# Mutating an antibody Fv against a Sen15 domain

The target was a tRNA-splicing endonuclease subunit Sen15 domain-containing protein from Glomeromycetes, possibly a single domain of it.

Target sequence: MRTMNVISALEQITPFCEKYPQSATHLSQVYLDLTKAKAWKEVKVIEIEPLQRCVIFGNANTETETQIIVPCSSSESWSIERITLLFSSLQSFLNKPSYKSVTLAITFPDSTVVYYKVHEGIVPPTNNCVG

Starting Fv: VH: QVQLTESGPGLVAPSQSLSITCTVSGFSLTRYGVHWVRQPPGKGLEWLVVIRAGGSTVYNSALKSRLSISKDNSKSQVFLKMNSLQTDDTAMYYCARSSIMDYWGQGTTLTVSS VL: DIELTQSPATLSVTPGDSVSLSCRASQSVRYVLHWYQQKSHESPRLLIKYADDLESGIPSRFSGSGSGTDFTLSINSVETEDFGMYFCQQGWYDPYTFGGGTKLEIK

In silico complex, binder last:
Amino acid sequence: MRTMNVISALEQITPFCEKYPQSATHLSQVYLDLTKAKAWKEVKVIEIEPLQRCVIFGNANTETETQIIVPCSSSESWSIERITLLFSSLQSFLNKPSYKSVTLAITFPDSTVVYYKVHEGIVPPTNNCVG
Amino acid sequence: QVQLTESGPGLVAPSQSLSITCTVSGFSLTRYGVHWVRQPPGKGLEWLVVIRAGGSTVYNSALKSRLSISKDNSKSQVFLKMNSLQTDDTAMYYCARSSIMDYWGQGTTLTVSS
Amino acid sequence: DIELTQSPATLSVTPGDSVSLSCRASQSVRYVLHWYQQKSHESPRLLIKYADDLESGIPSRFSGSGSGTDFTLSINSVETEDFGMYFCQQGWYDPYTFGGGTKLEIK
Repeated sequence: MRTMNVISALEQITPFCEKYPQSATHLSQVYLDLTKAKAWKEVKVIEIEPLQRCVIFGNANTETETQIIVPCSSSESWSIERITLLFSSLQSFLNKPSYKSVTLAITFPDSTVVYYKVHEGIVPPTNNCVG
Repeated sequence: QVQLTESGPGLVAPSQSLSITCTVSGFSLTRYGVHWVRQPPGKGLEWLVVIRAGGSTVYNSALKSRLSISKDNSKSQVFLKMNSLQTDDTAMYYCARSSIMDYWGQGTTLTVSS
Repeated sequence: DIELTQSPATLSVTPGDSVSLSCRASQSVRYVLHWYQQKSHESPRLLIKYADDLESGIPSRFSGSGSGTDFTLSINSVETEDFGMYFCQQGWYDPYTFGGGTKLEIK
């Protein structure tokens, strides 16, 4: 039962995983955590080509503002330059000026996912996504 | 500041081969791919091919035997080649930035006529 | 390949009217459906991405809705600059495909 649900959920993102195979594992882990564990209803995977990855737009219910979730590996380094590129790349998807933050979804080898909010222009903590 | 510009021969005889160049600026071909789309006069849009940032390609199923795409990242150029041209290949040819075609060139007209 | 059927083929309206354009896919394309505007003698312009996400710089009178196989582009209070062709495009299945277009013209 649960195995069939996981397979069905992963089919929803297969085209994105095929396009960005280096990030496929953590995209899949975060997608499943959001859709199955946290039961988010409206989840969209959006390609961010300059970063060669996908992000997830969604919310826990239709009454909350859309959240922007960035799946990444715990071994990944997020410099100020990469954070700046992330925000500038998202401008076309952020038509609402009130969106000044994203949430990093940090995946670990043991399948743990940790969520960390990052604001535009704020320097990330030294332990953020540094492998 | 993102710009794409197509250049091609304009007029070509049937059975010849075509080479069209898309020159891009304001972004890197190591970060974005490029699509080709054509539009016959008075008709709709037909998607032809994409070359992605990493070099992978996907072709229109009906045309893949006649199409090839390549790029030169250092020159910011994408090249479309089409063999065995026929009169129904007459169209405006556009290049557009991947993955969602958010920026388009002005297009270049290809006329295939004897 | 996925067929996208746009209807109606032509819409004749007076500026100020509100309109809806339909795009129907032969199979579910989830939410990966984009809308483009093409004015006479111009290149296509992206309006709506991922069914309902308005592209930066596009007026708020444009909106998109739908998922799966049925999609709608809505224009609230059409302006004279809005006349032209509208195309939908799916990006879920390879190869990508466009709909046949809807022409929006002045009545």

All structures and effects on binding were computed by a model, and none was measured.

## 1. H:Ser99 to Gly

Mutating H:Ser99 to Gly was predicted to weaken binding severely. (H: and L: mark the antibody's heavy and light chains, unprefixed residues are the target's, and each chain is numbered sequentially.) This CDR-H3 serine had rested against Glu47 and hydrogen-bonded to Glu49 through its backbone. The variant could not be placed reliably, perhaps because glycine loosened the loop.

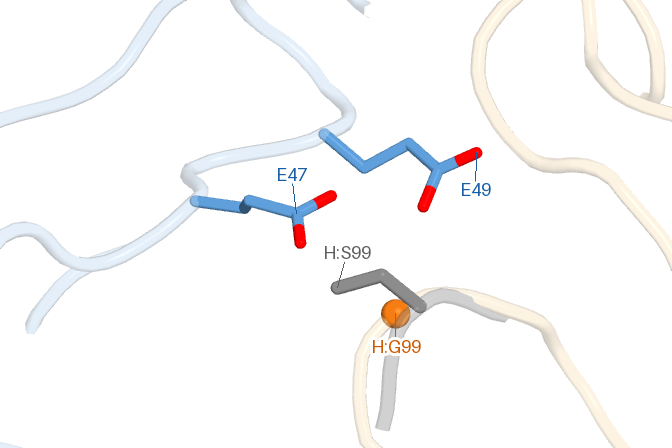
H:Ser99 to Gly overlaid on the earlier pose near Glu47 and Glu49, with the old side chain gray, the new orange and the target blue. These views use one predicted model apiece and draw its polar contacts as dashes; some don't hold up in repeat predictions, and the text doesn't count them.

## 2. H:Tyr32 to Asp

H:Tyr32 to Asp underperformed the starting design by a wide margin in silico. The CDR-H1 ring had lain against Glu49 and Pro50, whereas the variant had no dependable binding mode. Aspartate probably both removed that surface and repelled Glu49.

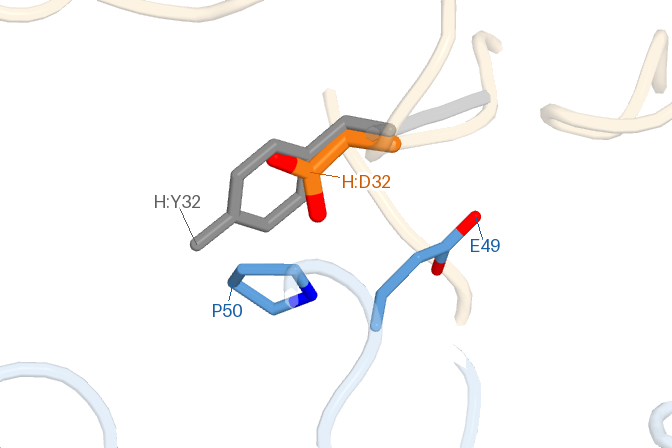
H:Tyr32 to Asp overlaid on the earlier pose, with Glu49 and Pro50.

## 3. L:Tyr31 to Gly

L:Tyr31 to Gly was expected to hurt badly. In CDR-L1, the tyrosine had leaned on Lys44 and hydrogen-bonded to the Val45 backbone. Glycine has no side chain to reach this strand, which may explain why no convincing complex emerged.

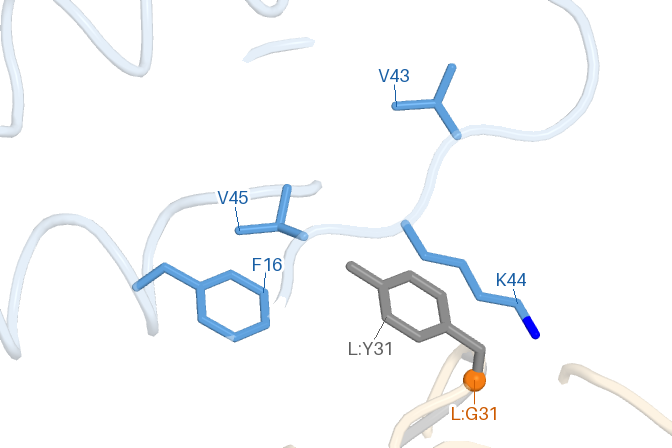
L:Tyr31 to Gly overlaid on the earlier pose, with Phe16, Lys44 and Val45.

## 4. H:Arg31 to Leu

H:Arg31 to Leu was predicted to strengthen binding and became the running best. Leucine kept this CDR-H1 position's contact with Pro50 and added a backbone hydrogen bond to Gln52. A nonpolar side chain suits proline, but any residue could supply that backbone bond, so the gain was not clearly due to leucine's chemistry.

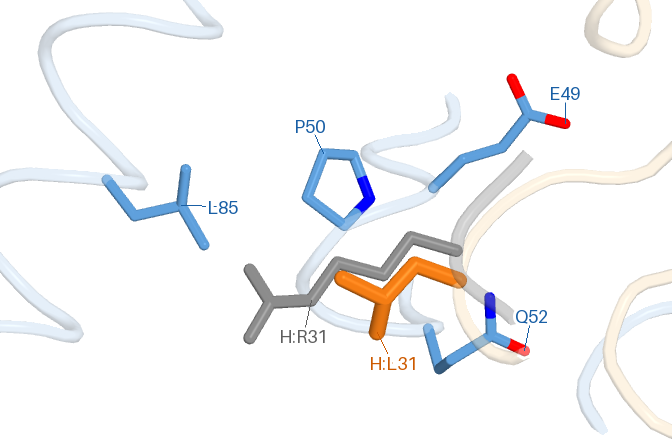
H:Arg31 to Leu beside Pro50, Gln52 and Leu85.

## 5. L:Trp92 to His

L:Trp92 to His outperformed the running best in silico and was carried forward. The smaller CDR-L3 ring stayed against Pro15 and Phe16 but left Gln12. Meanwhile, L:Arg30 moved its hydrogen bond to the Gln12 backbone, and H:Leu31 reached Leu85. Less bulk may have let the Fv settle more comfortably against this helix.

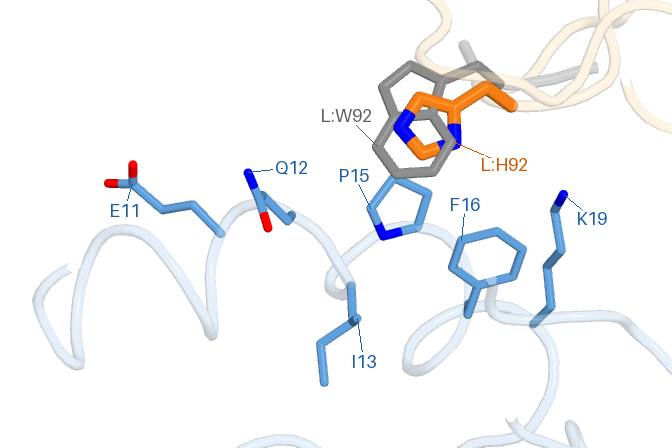
L:Trp92 to His beside Gln12, Pro15 and Phe16.

## 6. H:Arg52 to Leu and L:Leu54 to Val

Together, H:Arg52 to Leu and L:Leu54 to Val were predicted to be very harmful. The CDR-H2 arginine had lain along Lys19, and the backbone of the CDR-L2 leucine had hydrogen-bonded to Lys96. The model found no trustworthy arrangement for the variant, and this step could not apportion the loss between the mutations.

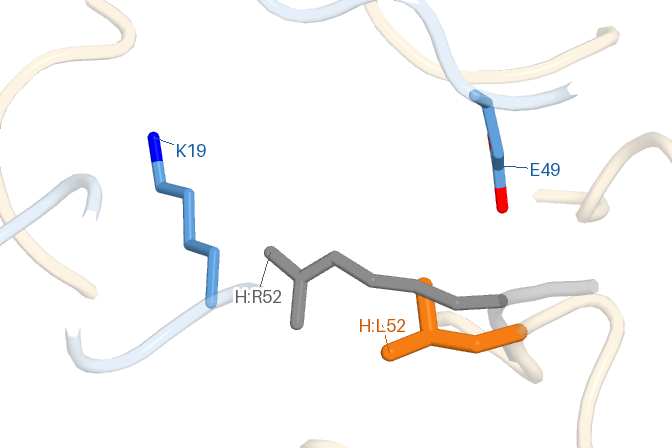
H:Arg52 to Leu overlaid on the earlier pose, with Lys19 and Glu49.

## 7. L:Tyr96 to Ser

L:Tyr96 to Ser was predicted to be harmless, though no improvement, and was not kept. The CDR-L3 tyrosine had touched and hydrogen-bonded to Lys19, while serine made no lasting contact with the target. That bond appeared dispensable, perhaps because water can satisfy an exposed lysine equally well.

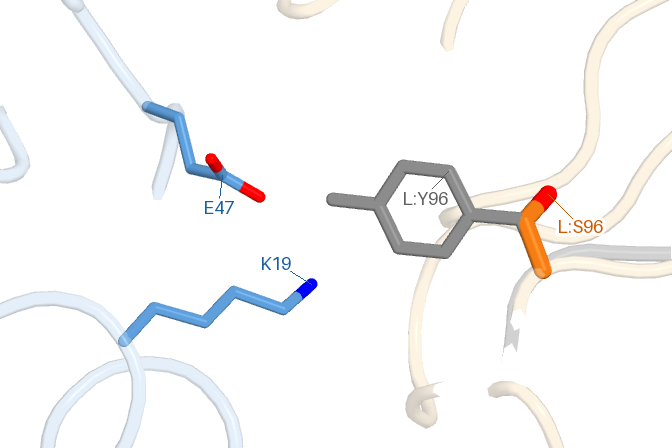
L:Tyr96 to Ser near Lys19 and Glu47.

## 8. H:Ser98 to Arg

Changing H:Ser98 to Arg was expected to hurt. The CDR-H3 serine's hydrogen bond to Glu49 gave way to simple contact, with no salt bridge despite the opposite charges. H:Ala53 also lost its hold on Glu49, suggesting that arginine crowded a site better served by a small hydroxyl.

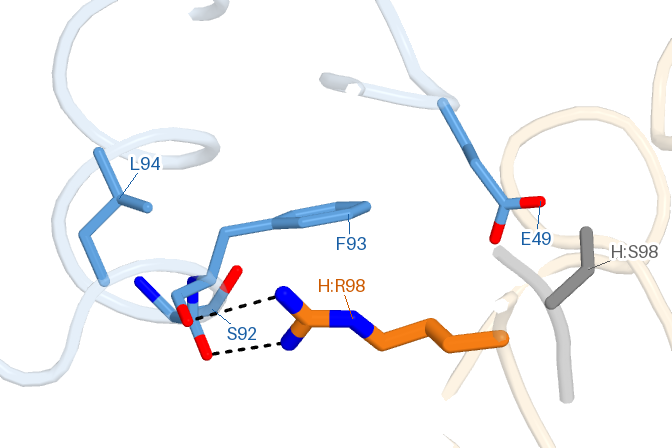
H:Ser98 to Arg beside Glu49 and Phe93.

## 9. L:His92 to Leu

L:His92 to Leu performed on a par with the running best in silico, so histidine stayed. Leucine likewise covered Pro15 and Phe16 and added a backbone hydrogen bond to Lys19, although L:Val32 lost Phe16. This nonpolar patch seemed to accept a medium-sized side chain, aromatic or not.

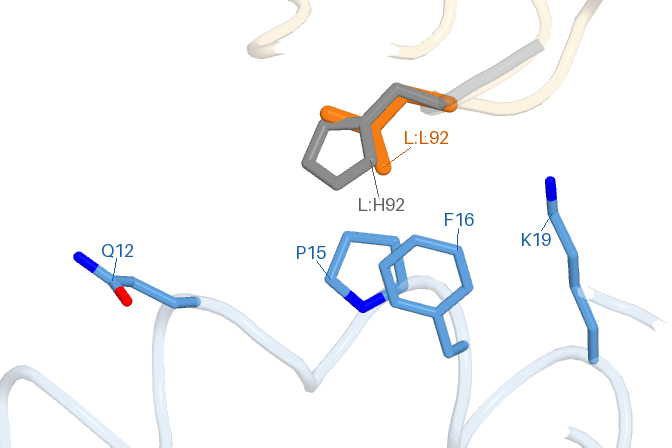
L:His92 to Leu beside Pro15, Phe16 and Lys19.

## 10. H:Arg52 to Gln

For H:Arg52 to Gln, the model predicted much weaker binding. Arginine had lain against Lys19 despite their shared positive charge, yet the neutral replacement left the complex poorly defined. As with leucine in step 6, a shorter side chain may have lacked the necessary reach, although the contacts did not establish this.

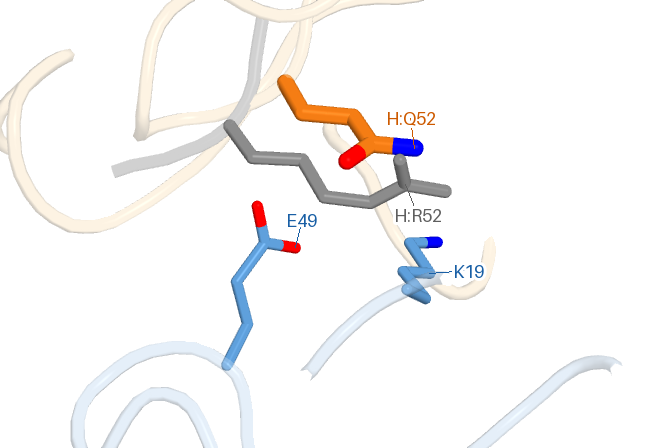
H:Arg52 to Gln near Lys19 and Glu49.

## 11. H:Leu31 to Arg

Reverting H:Leu31 to Arg made little difference to predicted binding, and leucine was retained. Arginine preserved the contacts with Pro50 and Leu85 and formed a salt bridge to Glu81, while light-chain contacts with Phe16 and Lys96 lapsed. Leucine's advantage in step 4 may therefore have depended on the background, which now included L:His92.

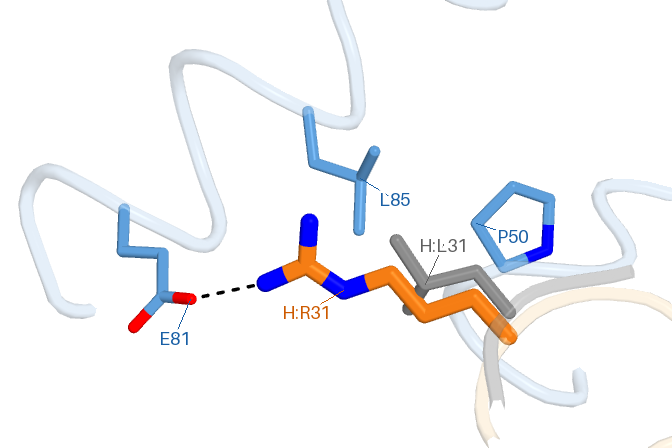
H:Leu31 to Arg beside Pro50, Glu81 and Leu85.

## 12. H:Ala53 to Asn

H:Ala53 to Asn underperformed in silico. In CDR-H2, asparagine kept alanine's contact and backbone hydrogen bond with Glu49 and also bonded to that residue's backbone. The light chain lost contacts with Phe16 and Lys96, but the same losses had been tolerated in step 11, so the contacts did not explain the decline.

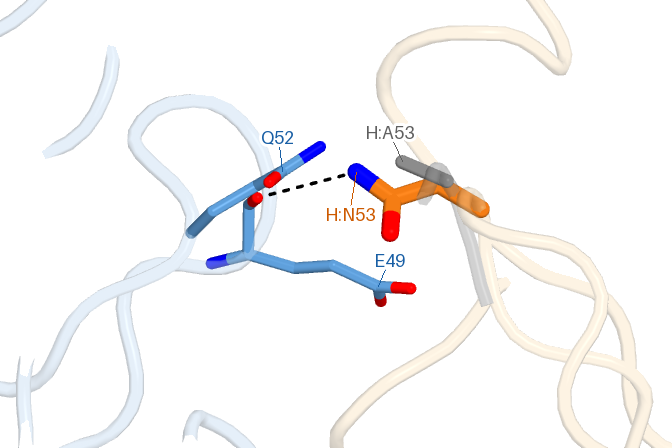
H:Ala53 to Asn beside Glu49 and Gln52.

## 13. H:Leu31 to Ser and H:Arg52 to Trp

The pairing of H:Leu31 to Ser with H:Arg52 to Trp was predicted to be harmful. Serine gave up Pro50 and Leu85 for a backbone hydrogen bond to Gln52. Tryptophan still lay against Lys19, but neighboring H:Ala53 lost Glu49. Either mutation could have been responsible. The loss was milder than in steps 6 and 10, consistent with a large side chain being useful beside Lys19.

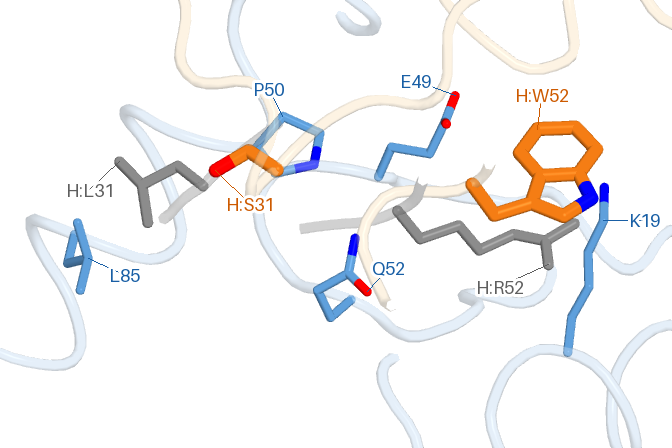
H:Leu31 to Ser and H:Arg52 to Trp, with Lys19, Pro50, Gln52 and Leu85.

## 14. L:Tyr31 to Asn and L:Tyr96 to Gln

Combining L:Tyr31 to Asn with L:Tyr96 to Gln was expected to hurt greatly. The first tyrosine had spanned Phe16, Lys44 and Val45, the second had bonded to Lys19, and without them the Fv could not be positioned with confidence. Steps 3 and 7 made loss of the L:Tyr31 ring the likelier cause, though neither of these mutations was tested alone.

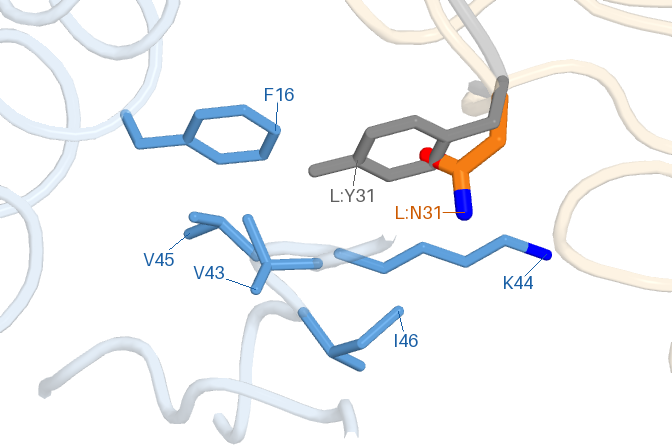
L:Tyr31 to Asn overlaid on the earlier pose, with Phe16, Lys44 and Val45.

## 15. L:Tyr31 to Trp and L:Lys49 to Arg

L:Tyr31 to Trp with L:Lys49 to Arg was predicted to be helpful, and both entered the running best. Tryptophan preserved the contacts with Phe16, Lys44 and Val45, including the hydrogen bond to the Val45 backbone. The framework lysine had touched Phe93 but sat near the like-charged Lys96, whereas arginine bonded to the Phe93 backbone and met Leu94.

The Fv also repositioned, bringing H:Tyr32 against Glu49 and Phe93 and drawing H:Ala53 away from Glu49. The broader ring and the guanidinium's hydrogen bonding were both plausible contributors, but their effects were not separated.

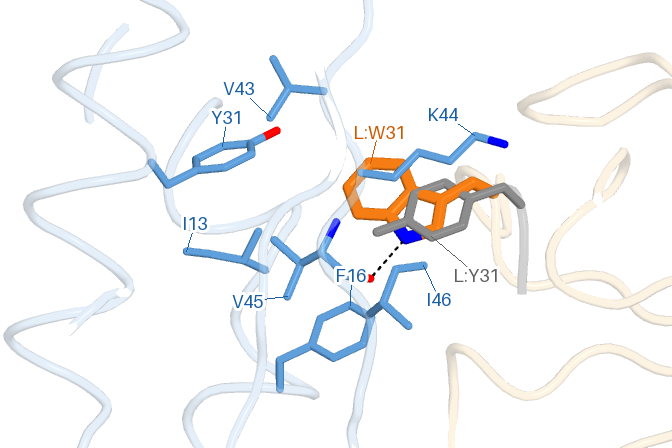
L:Tyr31 to Trp beside Phe16, Lys44 and Val45.

## 16. L:Tyr50 to Met and L:Asp53 to Glu

In CDR-L2, L:Tyr50 to Met plus L:Asp53 to Glu was predicted to weaken binding. Methionine still met Ile46 but lacked the tyrosine's backbone hydrogen bond to Lys44. Glutamate only grazed Lys96, with which aspartate had formed a salt bridge. Either loss could have mattered, and conserving the charge had not conserved the bridge.

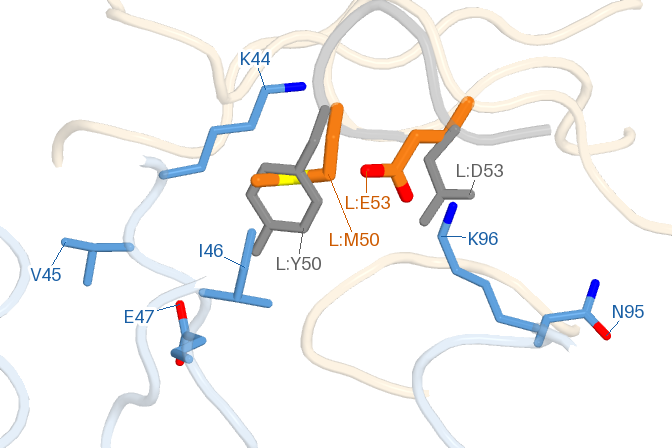
L:Tyr50 to Met and L:Asp53 to Glu, with Lys44, Ile46 and Lys96.

## 17. L:Asp94 to His

L:Asp94 to His underperformed the running best in silico. The CDR-L3 aspartate had made no persistent target contact, and histidine merely brushed Lys19. H:Leu31 lost its bond to Gln52 and H:Tyr32 its contact with Glu49. The negative charge may have complemented Lys19 from a distance, but direct contacts offered little explanation.

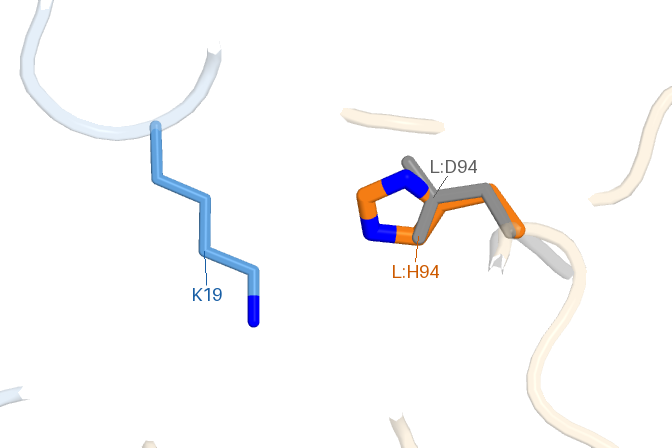
L:Asp94 to His near Lys19.

## What the predictions favor

The best design came from step 15 and carried H:Arg31 to Leu, L:Trp92 to His, L:Tyr31 to Trp and L:Lys49 to Arg. It far outperformed the starting Fv in silico, with a confidently modelled interface.

Final Fv: VH: QVQLTESGPGLVAPSQSLSITCTVSGFSLTLYGVHWVRQPPGKGLEWLVVIRAGGSTVYNSALKSRLSISKDNSKSQVFLKMNSLQTDDTAMYYCARSSIMDYWGQGTTLTVSS VL: DIELTQSPATLSVTPGDSVSLSCRASQSVRWVLHWYQQKSHESPRLLIRYADDLESGIPSRFSGSGSGTDFTLSINSVETEDFGMYFCQQGHYDPYTFGGGTKLEIK

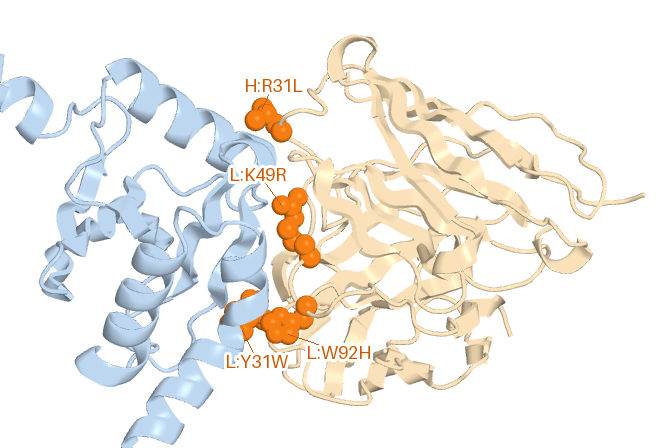
The final complex, with the target pale blue, the Fv pale orange and the mutated side chains as orange spheres.

On the heavy chain, the predictions favored surrounding Glu49 and Pro50 with the ring of H:Tyr32 and the small, polar H:Ser98 and H:Ser99. Leucine or arginine served at H:31, while arginine was the best residue tried at H:52, beside Lys19.

On the light chain, they favored a large aromatic at L:31 able to hydrogen-bond to the Val45 backbone, and histidine or leucine at L:92 against Pro15. The best design also used L:Arg49 at the Phe93 backbone, L:Tyr50 against Ile46, and L:Asp52 and L:Asp53 in salt bridges with Lys44 and Lys96, although these were not tested individually. L:Tyr96 appeared replaceable by serine.

The predictions argued against removing the rings at H:32 and L:31, placing glycine at H:99, shortening H:52, enlarging H:53 or H:98 beside Glu49, and exchanging L:Asp94 for histidine. An added hydrogen bond or salt bridge did not by itself ensure stronger predicted binding.